# A minibinder on the surface of a universal stress protein

The surface this binder covers belongs to a universal stress protein from Halorussus. It comprises a helix bearing tryptophan and several leucines, along with nearby loops and helical segments that mix hydrophobic and charged side chains.

The target sequence: MNVLIPVRFPLTDRNKRALERALSLIDDDPMALVTVLHLNSYPDDERVTRRDLRTVVEREYGDVRADYITRDGFLIEEAVLEEASREEITHVVISEARRRKWVDSLLELLDVSVDIESYLRANLDIELVVVP

The starting design, a helical minibinder of 76 residues: SSEKVSKKDRKLIKEAKDGFKKFAKMVALNGEPTEKQEKYGKAVVKLLRKMKSLSKKEQAREIRKFNERMEKLENN

This is the structural model for those sequences.
């Protein structure tokens, strides 16, 4: 079992709940691990490294069975699909989307649909876990 | 005619909307917008609502005013 989870940096409260779910999925299997993914999508922001991710996760949860990866790119759903297509990923865990009202207005005014859960369910062959 | 839409104006509107779409996808997918992103995003919402009742020529003018205002804020 290898559980892929995309996270922000630093970890949000939603990320922490999703990561705790991912860690609970692997708890009973010493061969299982979590793969923590961060997408560096903002060109002007300081780059997040694999070491940065490890530091914040281990500070919160101690020594856990996890691998850490970063990607450069614009769309998190593309990064998740690319990583999930690797032979060792068996589960994807994501936080339930919660958007500010102005973000919903912006998407509607631009006629843009963004629903990562529906997109992933349509394109993933593996288990998707959505955490409230 | 009194209502002329130049190729320049049409291109400006398209490029602005395409940029707004990229921004919208980014904040929606990556969650938790920053205070700066929220101020910008709310300003974009106001602009787009105003544009719904405007001609293409007027939309281009409003986009130019918006871009000048945002550029000025960024340099402060």
């Amino acid at each position: 079992m290898n559980v892929l989870i995309p996270v922000r940096f630093p970890l949000t409260d939603r990320n922490k709940r999703a990561l705790e779910r991912a860690l609970s999925l692997i708890d009973d299997d010493p061969m299982a691990l979590v793969t923590v993914l961060h997408l560096n999508s903002y060109p002007d922001d300081e780059r997040v490294t694999r070491r940065d991710l490890r530091t914040v996760v281990e500070r919160e949860y101690g020594d856990v069975r996890a691998d850490y990866i970063t990607r450069d790119g614009f769309l998190i759903e593309e990064a998740v699909l690319e990583e999930a297509s690797r032979e060792e990923i068996t589960h994807v865990v994501i936080s339930e989307a919660r958007r500010r009202k102005w973000v919903d207005s912006l998407l509607e005014l631009l006629d843009v649909s963004v629903d990562i859960e529906s997109y992933l369910r349509a394109n993933l062959d593996i288990e998707l876990v959505v955490v409230p | 005619s009194s209502e002329k839409v130049s190729k320049k104006d049409r291109k400006l509107i398209k490029e602005a909307k395409d940029g707004f779409k990229k921004f919208a996808k980014m904040v929606a997918l990556n969650g938790e917008p920053t205070e700066k992103q929220e101020k910008y995003g709310k300003a974009v919402v106001k602009l787009l609502r105003k544009m719904k009742s405007l001609s293409k020529k007027e939309q281009a003018r409003e986009i130019r005013k918006f871009n000048e205002r945002m550029e000025k804020l960024e340099n402060n």

Every structure and binding outcome here comes from prediction, and none has been measured. Each mutant is built on the best design so far, called the baseline, and compared with it.

## The binder's loop and its flanking helices

The binder's loop residue Gly31 makes a backbone hydrogen bond to target Arg8. Is binding tighter or looser with proline in place of Gly31? Neither, really, by prediction, so the baseline stays. Proline meets target Ser95, while binder positions 30 and 31 lose their backbone bonds to Arg8, perhaps an even trade.

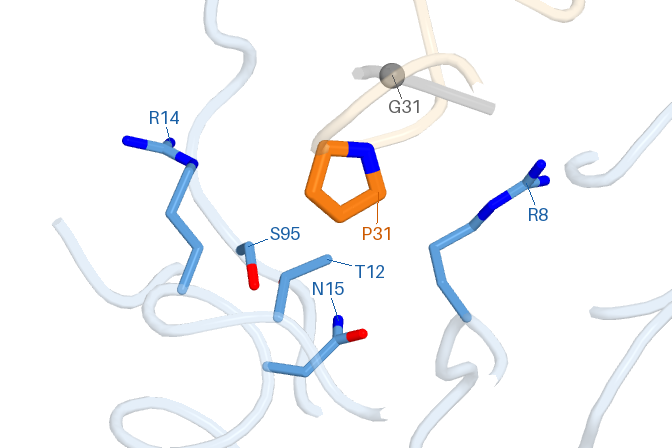
Proline (orange) in place of Gly31 (gray), with target Arg8, Arg14 and Ser95 (blue). In every panel, a dashed line is a polar contact in that particular model; the text follows the consensus of the predictions, so the two can differ.

Binder Lys21, in the first helix, rests against target Leu110 and Val112. What should we expect from arginine in its place? Probably comparable binding, and lysine stays. Arginine keeps both contacts and hydrogen-bonds to the Leu110 backbone, a bond that may gain little over one to water.

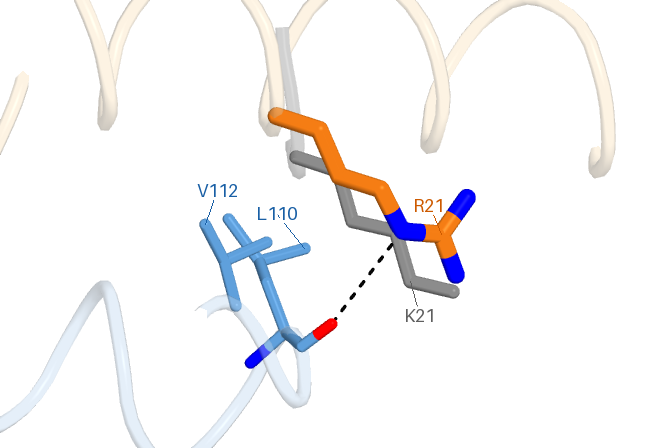
Arginine in place of Lys21, beside target Leu110 and Val112.

Binder Lys22 lies against target Phe74, while Gln37, in the second helix, grazes target Tyr42 and Trp102. Does leucine in place of Lys22, with glutamate in place of Gln37, damage the interface? No, predicted binding benefits, and this becomes the baseline. Leucine contacts target Phe74 and Leu75, while glutamate forms a salt bridge with target Arg8 and a hydrogen bond with Tyr42. Hydrophobic cover and charge pairing may both help, but this mutant cannot separate them.

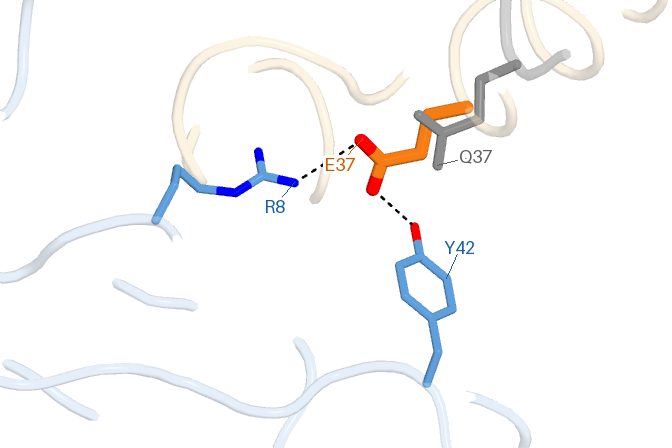
Glutamate in place of Gln37, with target Arg8 and Tyr42.

Binder Phe20 touches target Leu110, and binder Glu38 pairs with target Arg100 while contacting Trp102. Is methionine in place of Phe20, with aspartate in place of Glu38, an improvement or a regression? Neither: modelled binding is on par, and the baseline stands. Both keep their partners, and aspartate adds a hydrogen bond to Trp102. Preserving the hydrophobic contact and the charge seems sufficient.

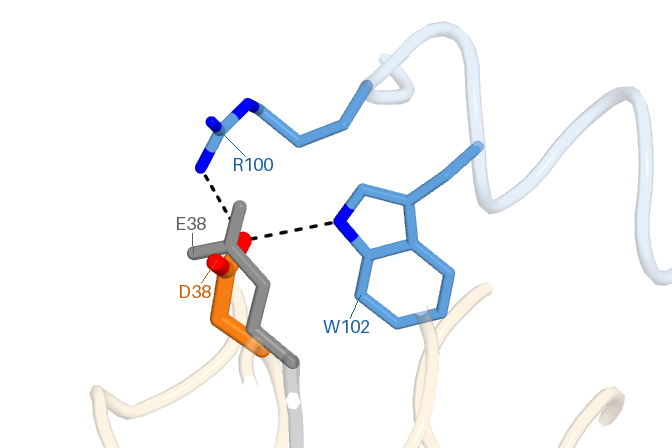
Aspartate in place of Glu38, with target Arg100 and Trp102.

Binder Val27 sits against target Trp102 and Val103, and binder Pro33 also meets Trp102. Tighter or looser with alanine in place of Val27 and leucine in place of Pro33? Looser, the prediction says, and both are dropped. Leucine still reaches the tryptophan, but alanine keeps only Val103, and the first helix's contacts shift. Lost bulk or a floppier loop could be responsible.

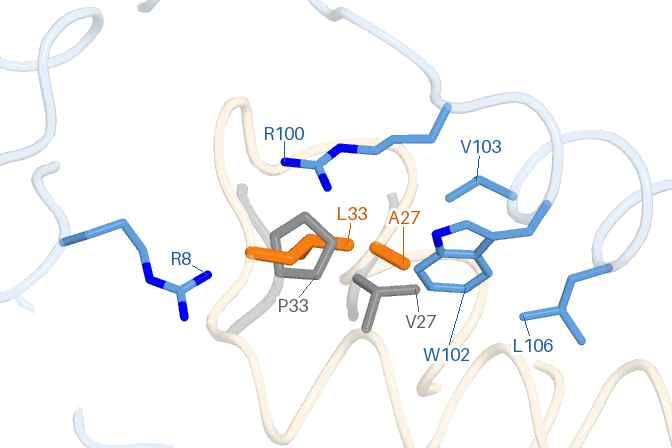
Alanine in place of Val27 and leucine in place of Pro33, near target Trp102 and Val103.

Binder Lys21 lies along target Leu110 and Val112, and binder Glu37 bonds to target Arg8 and Tyr42. What outcome follows arginine in place of Lys21 with serine in place of Glu37? Binding is expected to weaken, so neither is kept. Arginine again bonds to the Leu110 backbone, but serine only brushes target Tyr42 and Trp102. Since arginine alone is neutral on the starting design, losing glutamate's bonds is the likelier cause.

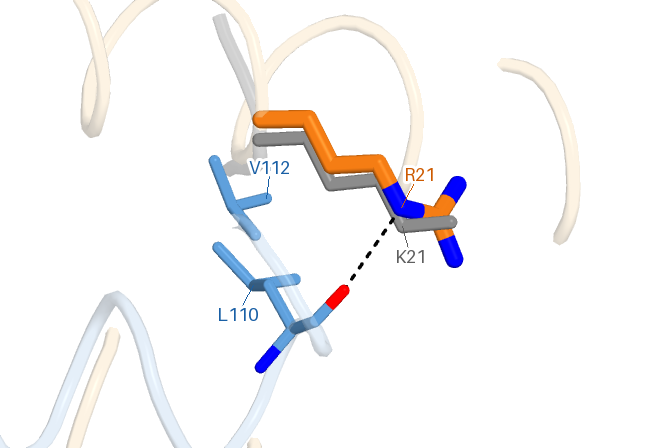
Arginine in place of Lys21, near target Leu110 and Val112.

## Between the target's Arg8 and Phe74

Binder Asn30 hydrogen-bonds to the backbone of target Phe74 and Ile76, and through its own backbone to Arg8. Does serine in its place harm the interface? Yes, predicted binding suffers, and asparagine stays. Serine engages only Arg8, probably being too short to tie the two target segments together.

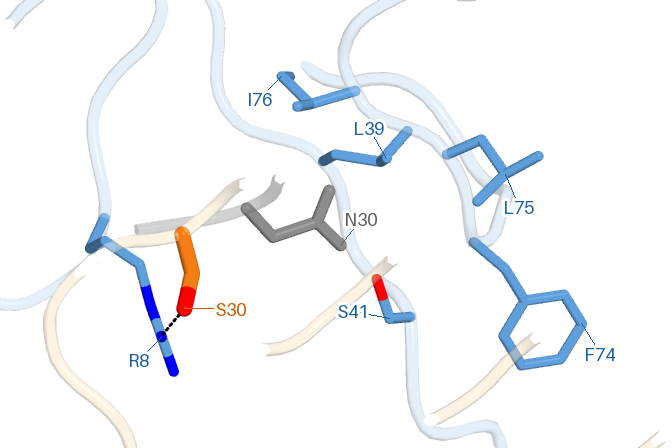
Serine in place of Asn30, among target Arg8, Phe74 and Ile76.

Binder Met26 nestles against target Tyr42 and Phe74. Is glutamate in its place a step forward or back? A step back in computed binding, so it is discarded. Glutamate makes only glancing contacts, and binder Asn30 loses its bond to Phe74. These aromatic rings presumably offer a charge little compensation for leaving water.

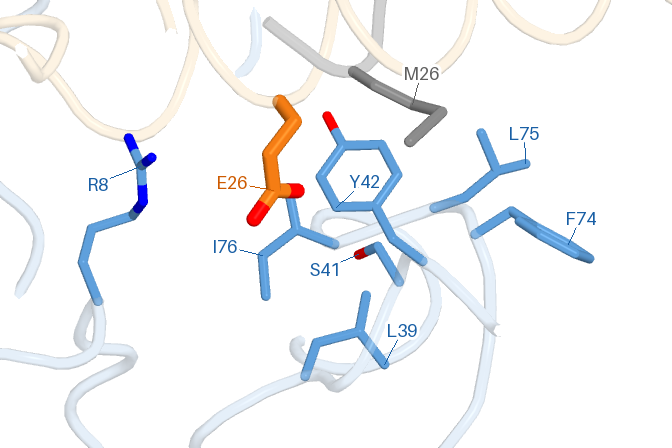
Glutamate in place of Met26, with target Arg8, Tyr42 and Phe74.

## The binder's second helix

Binder Gly41 scarcely reaches target Trp102, while binder Lys42 leans on it. Tighter or looser with leucine in place of Gly41 and isoleucine in place of Lys42? Far looser, by prediction, and the baseline stays. The binder cannot be placed reliably, so there are no new contacts to read. Leucine may crowd the space that glycine leaves open, though isoleucine could share the blame.

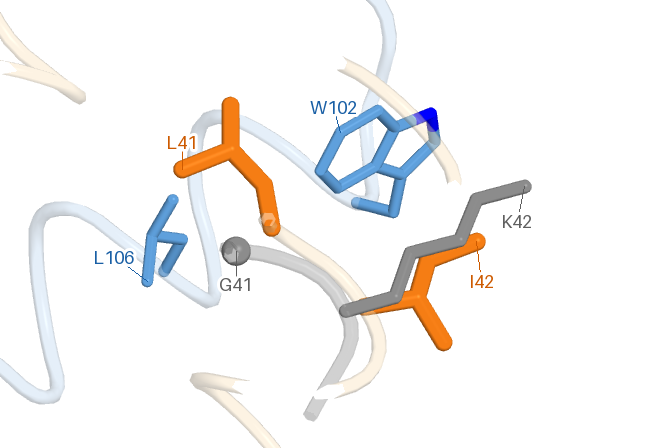
Leucine in place of Gly41 and isoleucine in place of Lys42, with target Trp102 and Leu106.

Binder Lys52 has only a faint contact with target Leu109. How should glutamine in its place fare? Predicted binding improves, and glutamine joins the baseline. It touches Leu109 just as lightly, so the contacts do not explain the gain.

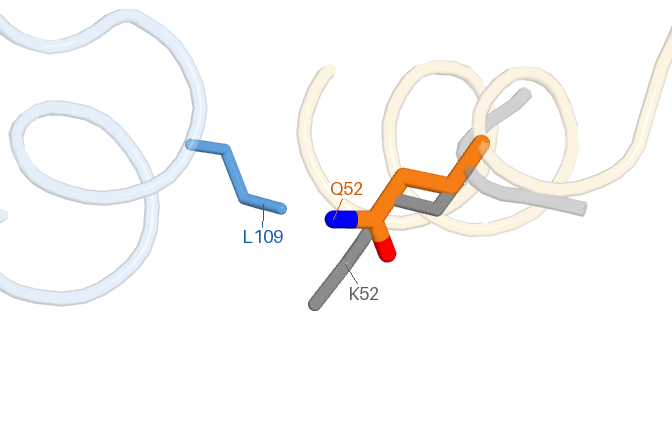
Glutamine in place of Lys52, near target Leu109.

## Along the binder's first helix

Binder Phe20 rests on target Leu110. Would tryptophan in its place damage the interface? Yes, modelled binding suffers badly, and phenylalanine stays. Tryptophan still meets Leu110, but the distant binder Asn30 loses its hydrogen bonds to target Arg8, Phe74 and Ile76. Since methionine is tolerated here in a double mutant, the likely trouble is a larger ring shifting how the binder sits.

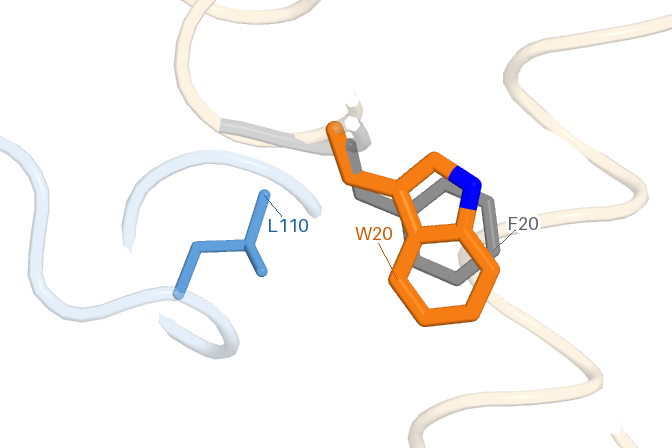
Tryptophan in place of Phe20, beside target Leu110.

Binder Lys25 lies across target Val112 and Val114. Is arginine in its place an improvement or a regression? A predicted regression, which is not kept. Arginine adds a contact with target Leu75 and a salt bridge to Glu77, while binder Leu29 loses Glu77 and binder Val45 loses target Leu109. The new charge pair may not repay the disturbed packing.

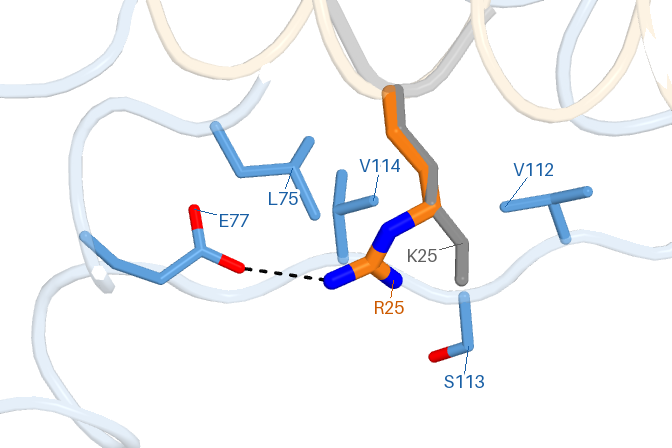
Arginine in place of Lys25, with target Leu75, Glu77, Val112 and Val114.

Binder Ala24 touches target Leu106. Tighter or looser with leucine in its place? Much looser in the prediction, so alanine remains. Leucine reaches target Leu107 too, but binder Lys25, Val27 and Ala28 lose target Val112, Val103 and Leu107, respectively. The extra bulk probably props apart surfaces that alanine lets close.

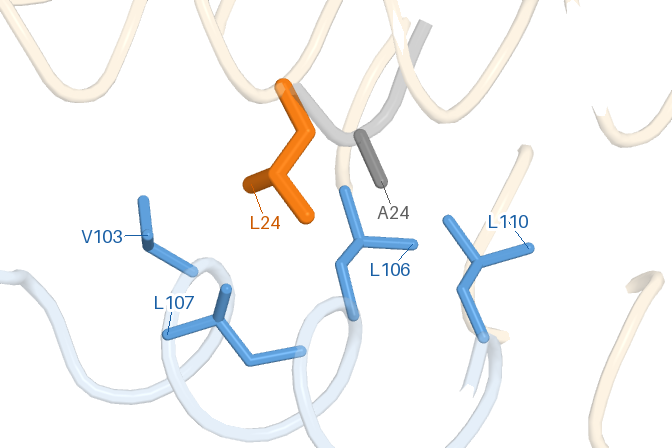
Leucine in place of Ala24, facing target Val103, Leu106, Leu107 and Leu110.

Binder Leu22 covers target Phe74 and Leu75. What do we expect from alanine in its place? Binding is predicted to be greatly impaired, and leucine stays. Alanine keeps only Phe74, which binder Met26 now loses. This patch appears to need a longer side chain.

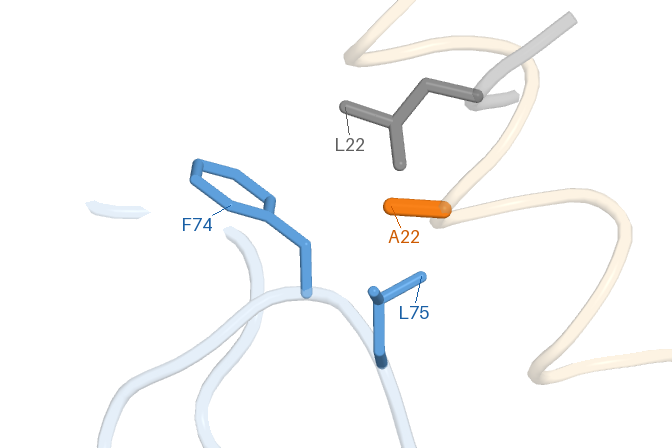
Alanine in place of Leu22, beside target Phe74 and Leu75.

Binder Leu29 contacts target Glu77, Val114 and Ile116. Does asparagine in its place hurt the interface? No, computed binding benefits, and this is the new baseline. Asparagine keeps only Ile116, so the contacts offer no clear explanation. A polar side chain may simply be more comfortable near the charged Glu77.

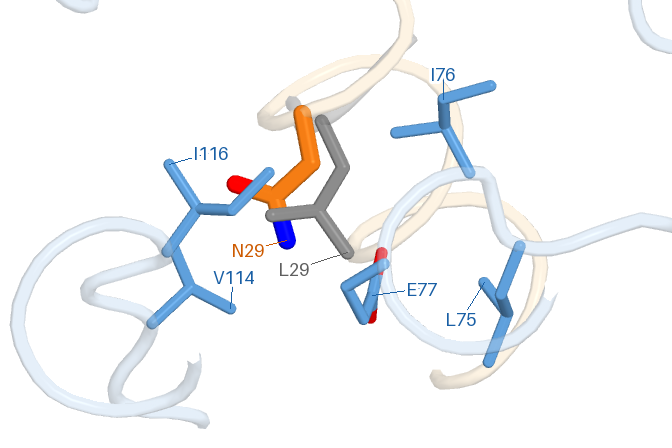
Asparagine in place of Leu29, among target Glu77, Val114 and Ile116.

## Around the target's Trp102, Leu110 and Arg8

Binder Lys42 lies against target Trp102. Is tyrosine in its place a gain or a loss? Neither: predicted binding is level, and lysine stays. Tyrosine keeps the contact, while binder Glu38 gains a hydrogen bond to Trp102 and binder Val45 loses target Ser105. The ring apparently serves about as well as lysine's hydrocarbon stem.

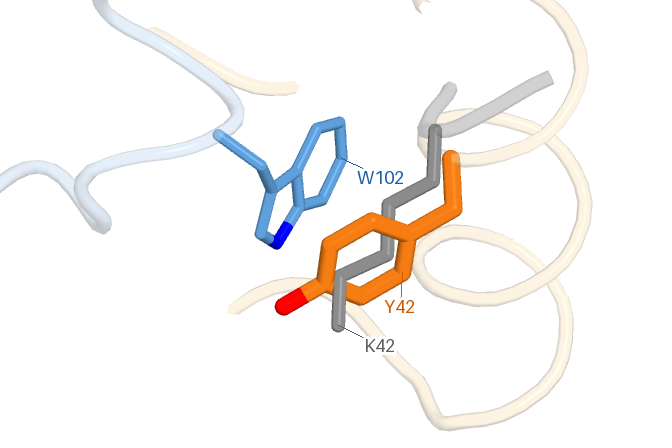
Tyrosine in place of Lys42, beside target Trp102.

Binder Lys21 still meets target Leu110 and Val112, and binder Gly31 now only skims target Arg8. Tighter or looser with arginine in place of Lys21 and proline in place of Gly31? Tighter, by prediction, and both are kept. Arginine bonds to the Leu110 backbone, and proline's backbone bonds to Arg8. Binder Asn29 gains a hydrogen bond to target Glu77, although Asn30 gives up its bonds to target Phe74 and Ile76. Each replacement alone is neutral on the starting design, so the benefit may depend on their pairing or on the intervening changes.

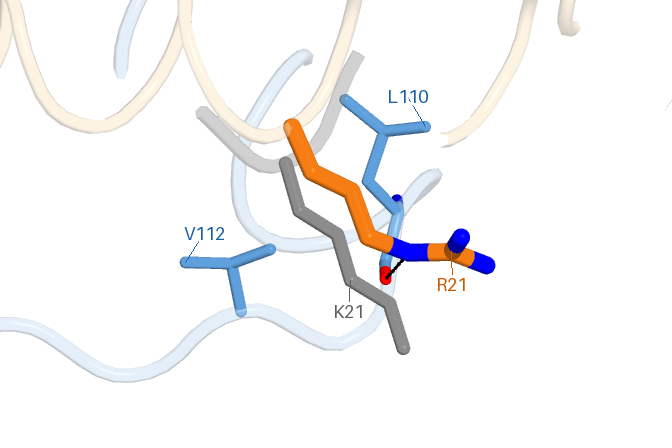
Arginine in place of Lys21, with target Leu110 and Val112.

## The whole interface

That mutant is the best overall, with a confidently modelled interface and far better predicted binding than the start.

Its sequence: SSEKVSKKDRKLIKEAKDGFRLFAKMVANNPEPTEKEEKYGKAVVKLLRKMQSLSKKEQAREIRKFNERMEKLENN

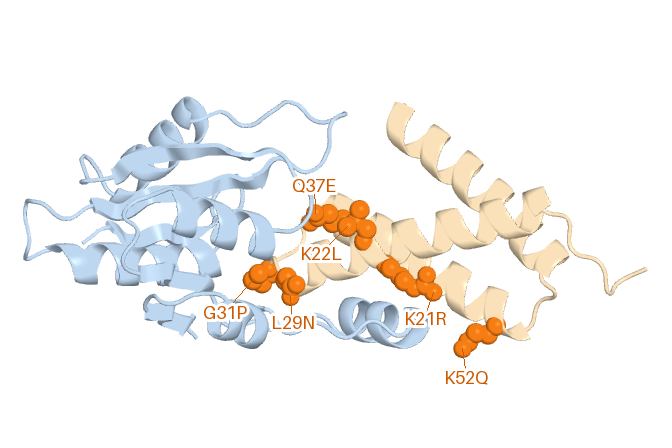
The final complex, with the target pale blue, the binder pale orange and side chains that differ from the start as orange spheres.

What does this target want from a binder? The predictions favor a closely fitted hydrophobic face. Binder Leu22 and Met26 cover the region around target Phe74, while binder Phe20, Phe23, Ala24, Val27, Val45 and Leu48 line the target helix from Trp102 to Leu110. Position 24 does best small, and position 20 accepts phenylalanine or, apparently, methionine.

Around that face, they favor specific polar partners: glutamate at binder position 37 for target Arg8 and Tyr42, an acidic residue at 38 for target Arg100, and asparagines at 29 and 30. Arginine at 21 and proline at 31 are favored together in this setting, as is glutamine at 52, for reasons that remain unclear.

The predictions argue against tryptophan at binder position 20, alanine at 22, leucine at 24, glutamate at 26 and serine at 30 or, probably, 37. They also disfavor alanine at 27 paired with leucine at 33, and especially leucine at 41 paired with isoleucine at 42. Arginine at 25 fares worse despite its new salt bridge, so an added contact is best judged alongside what its neighbors lose.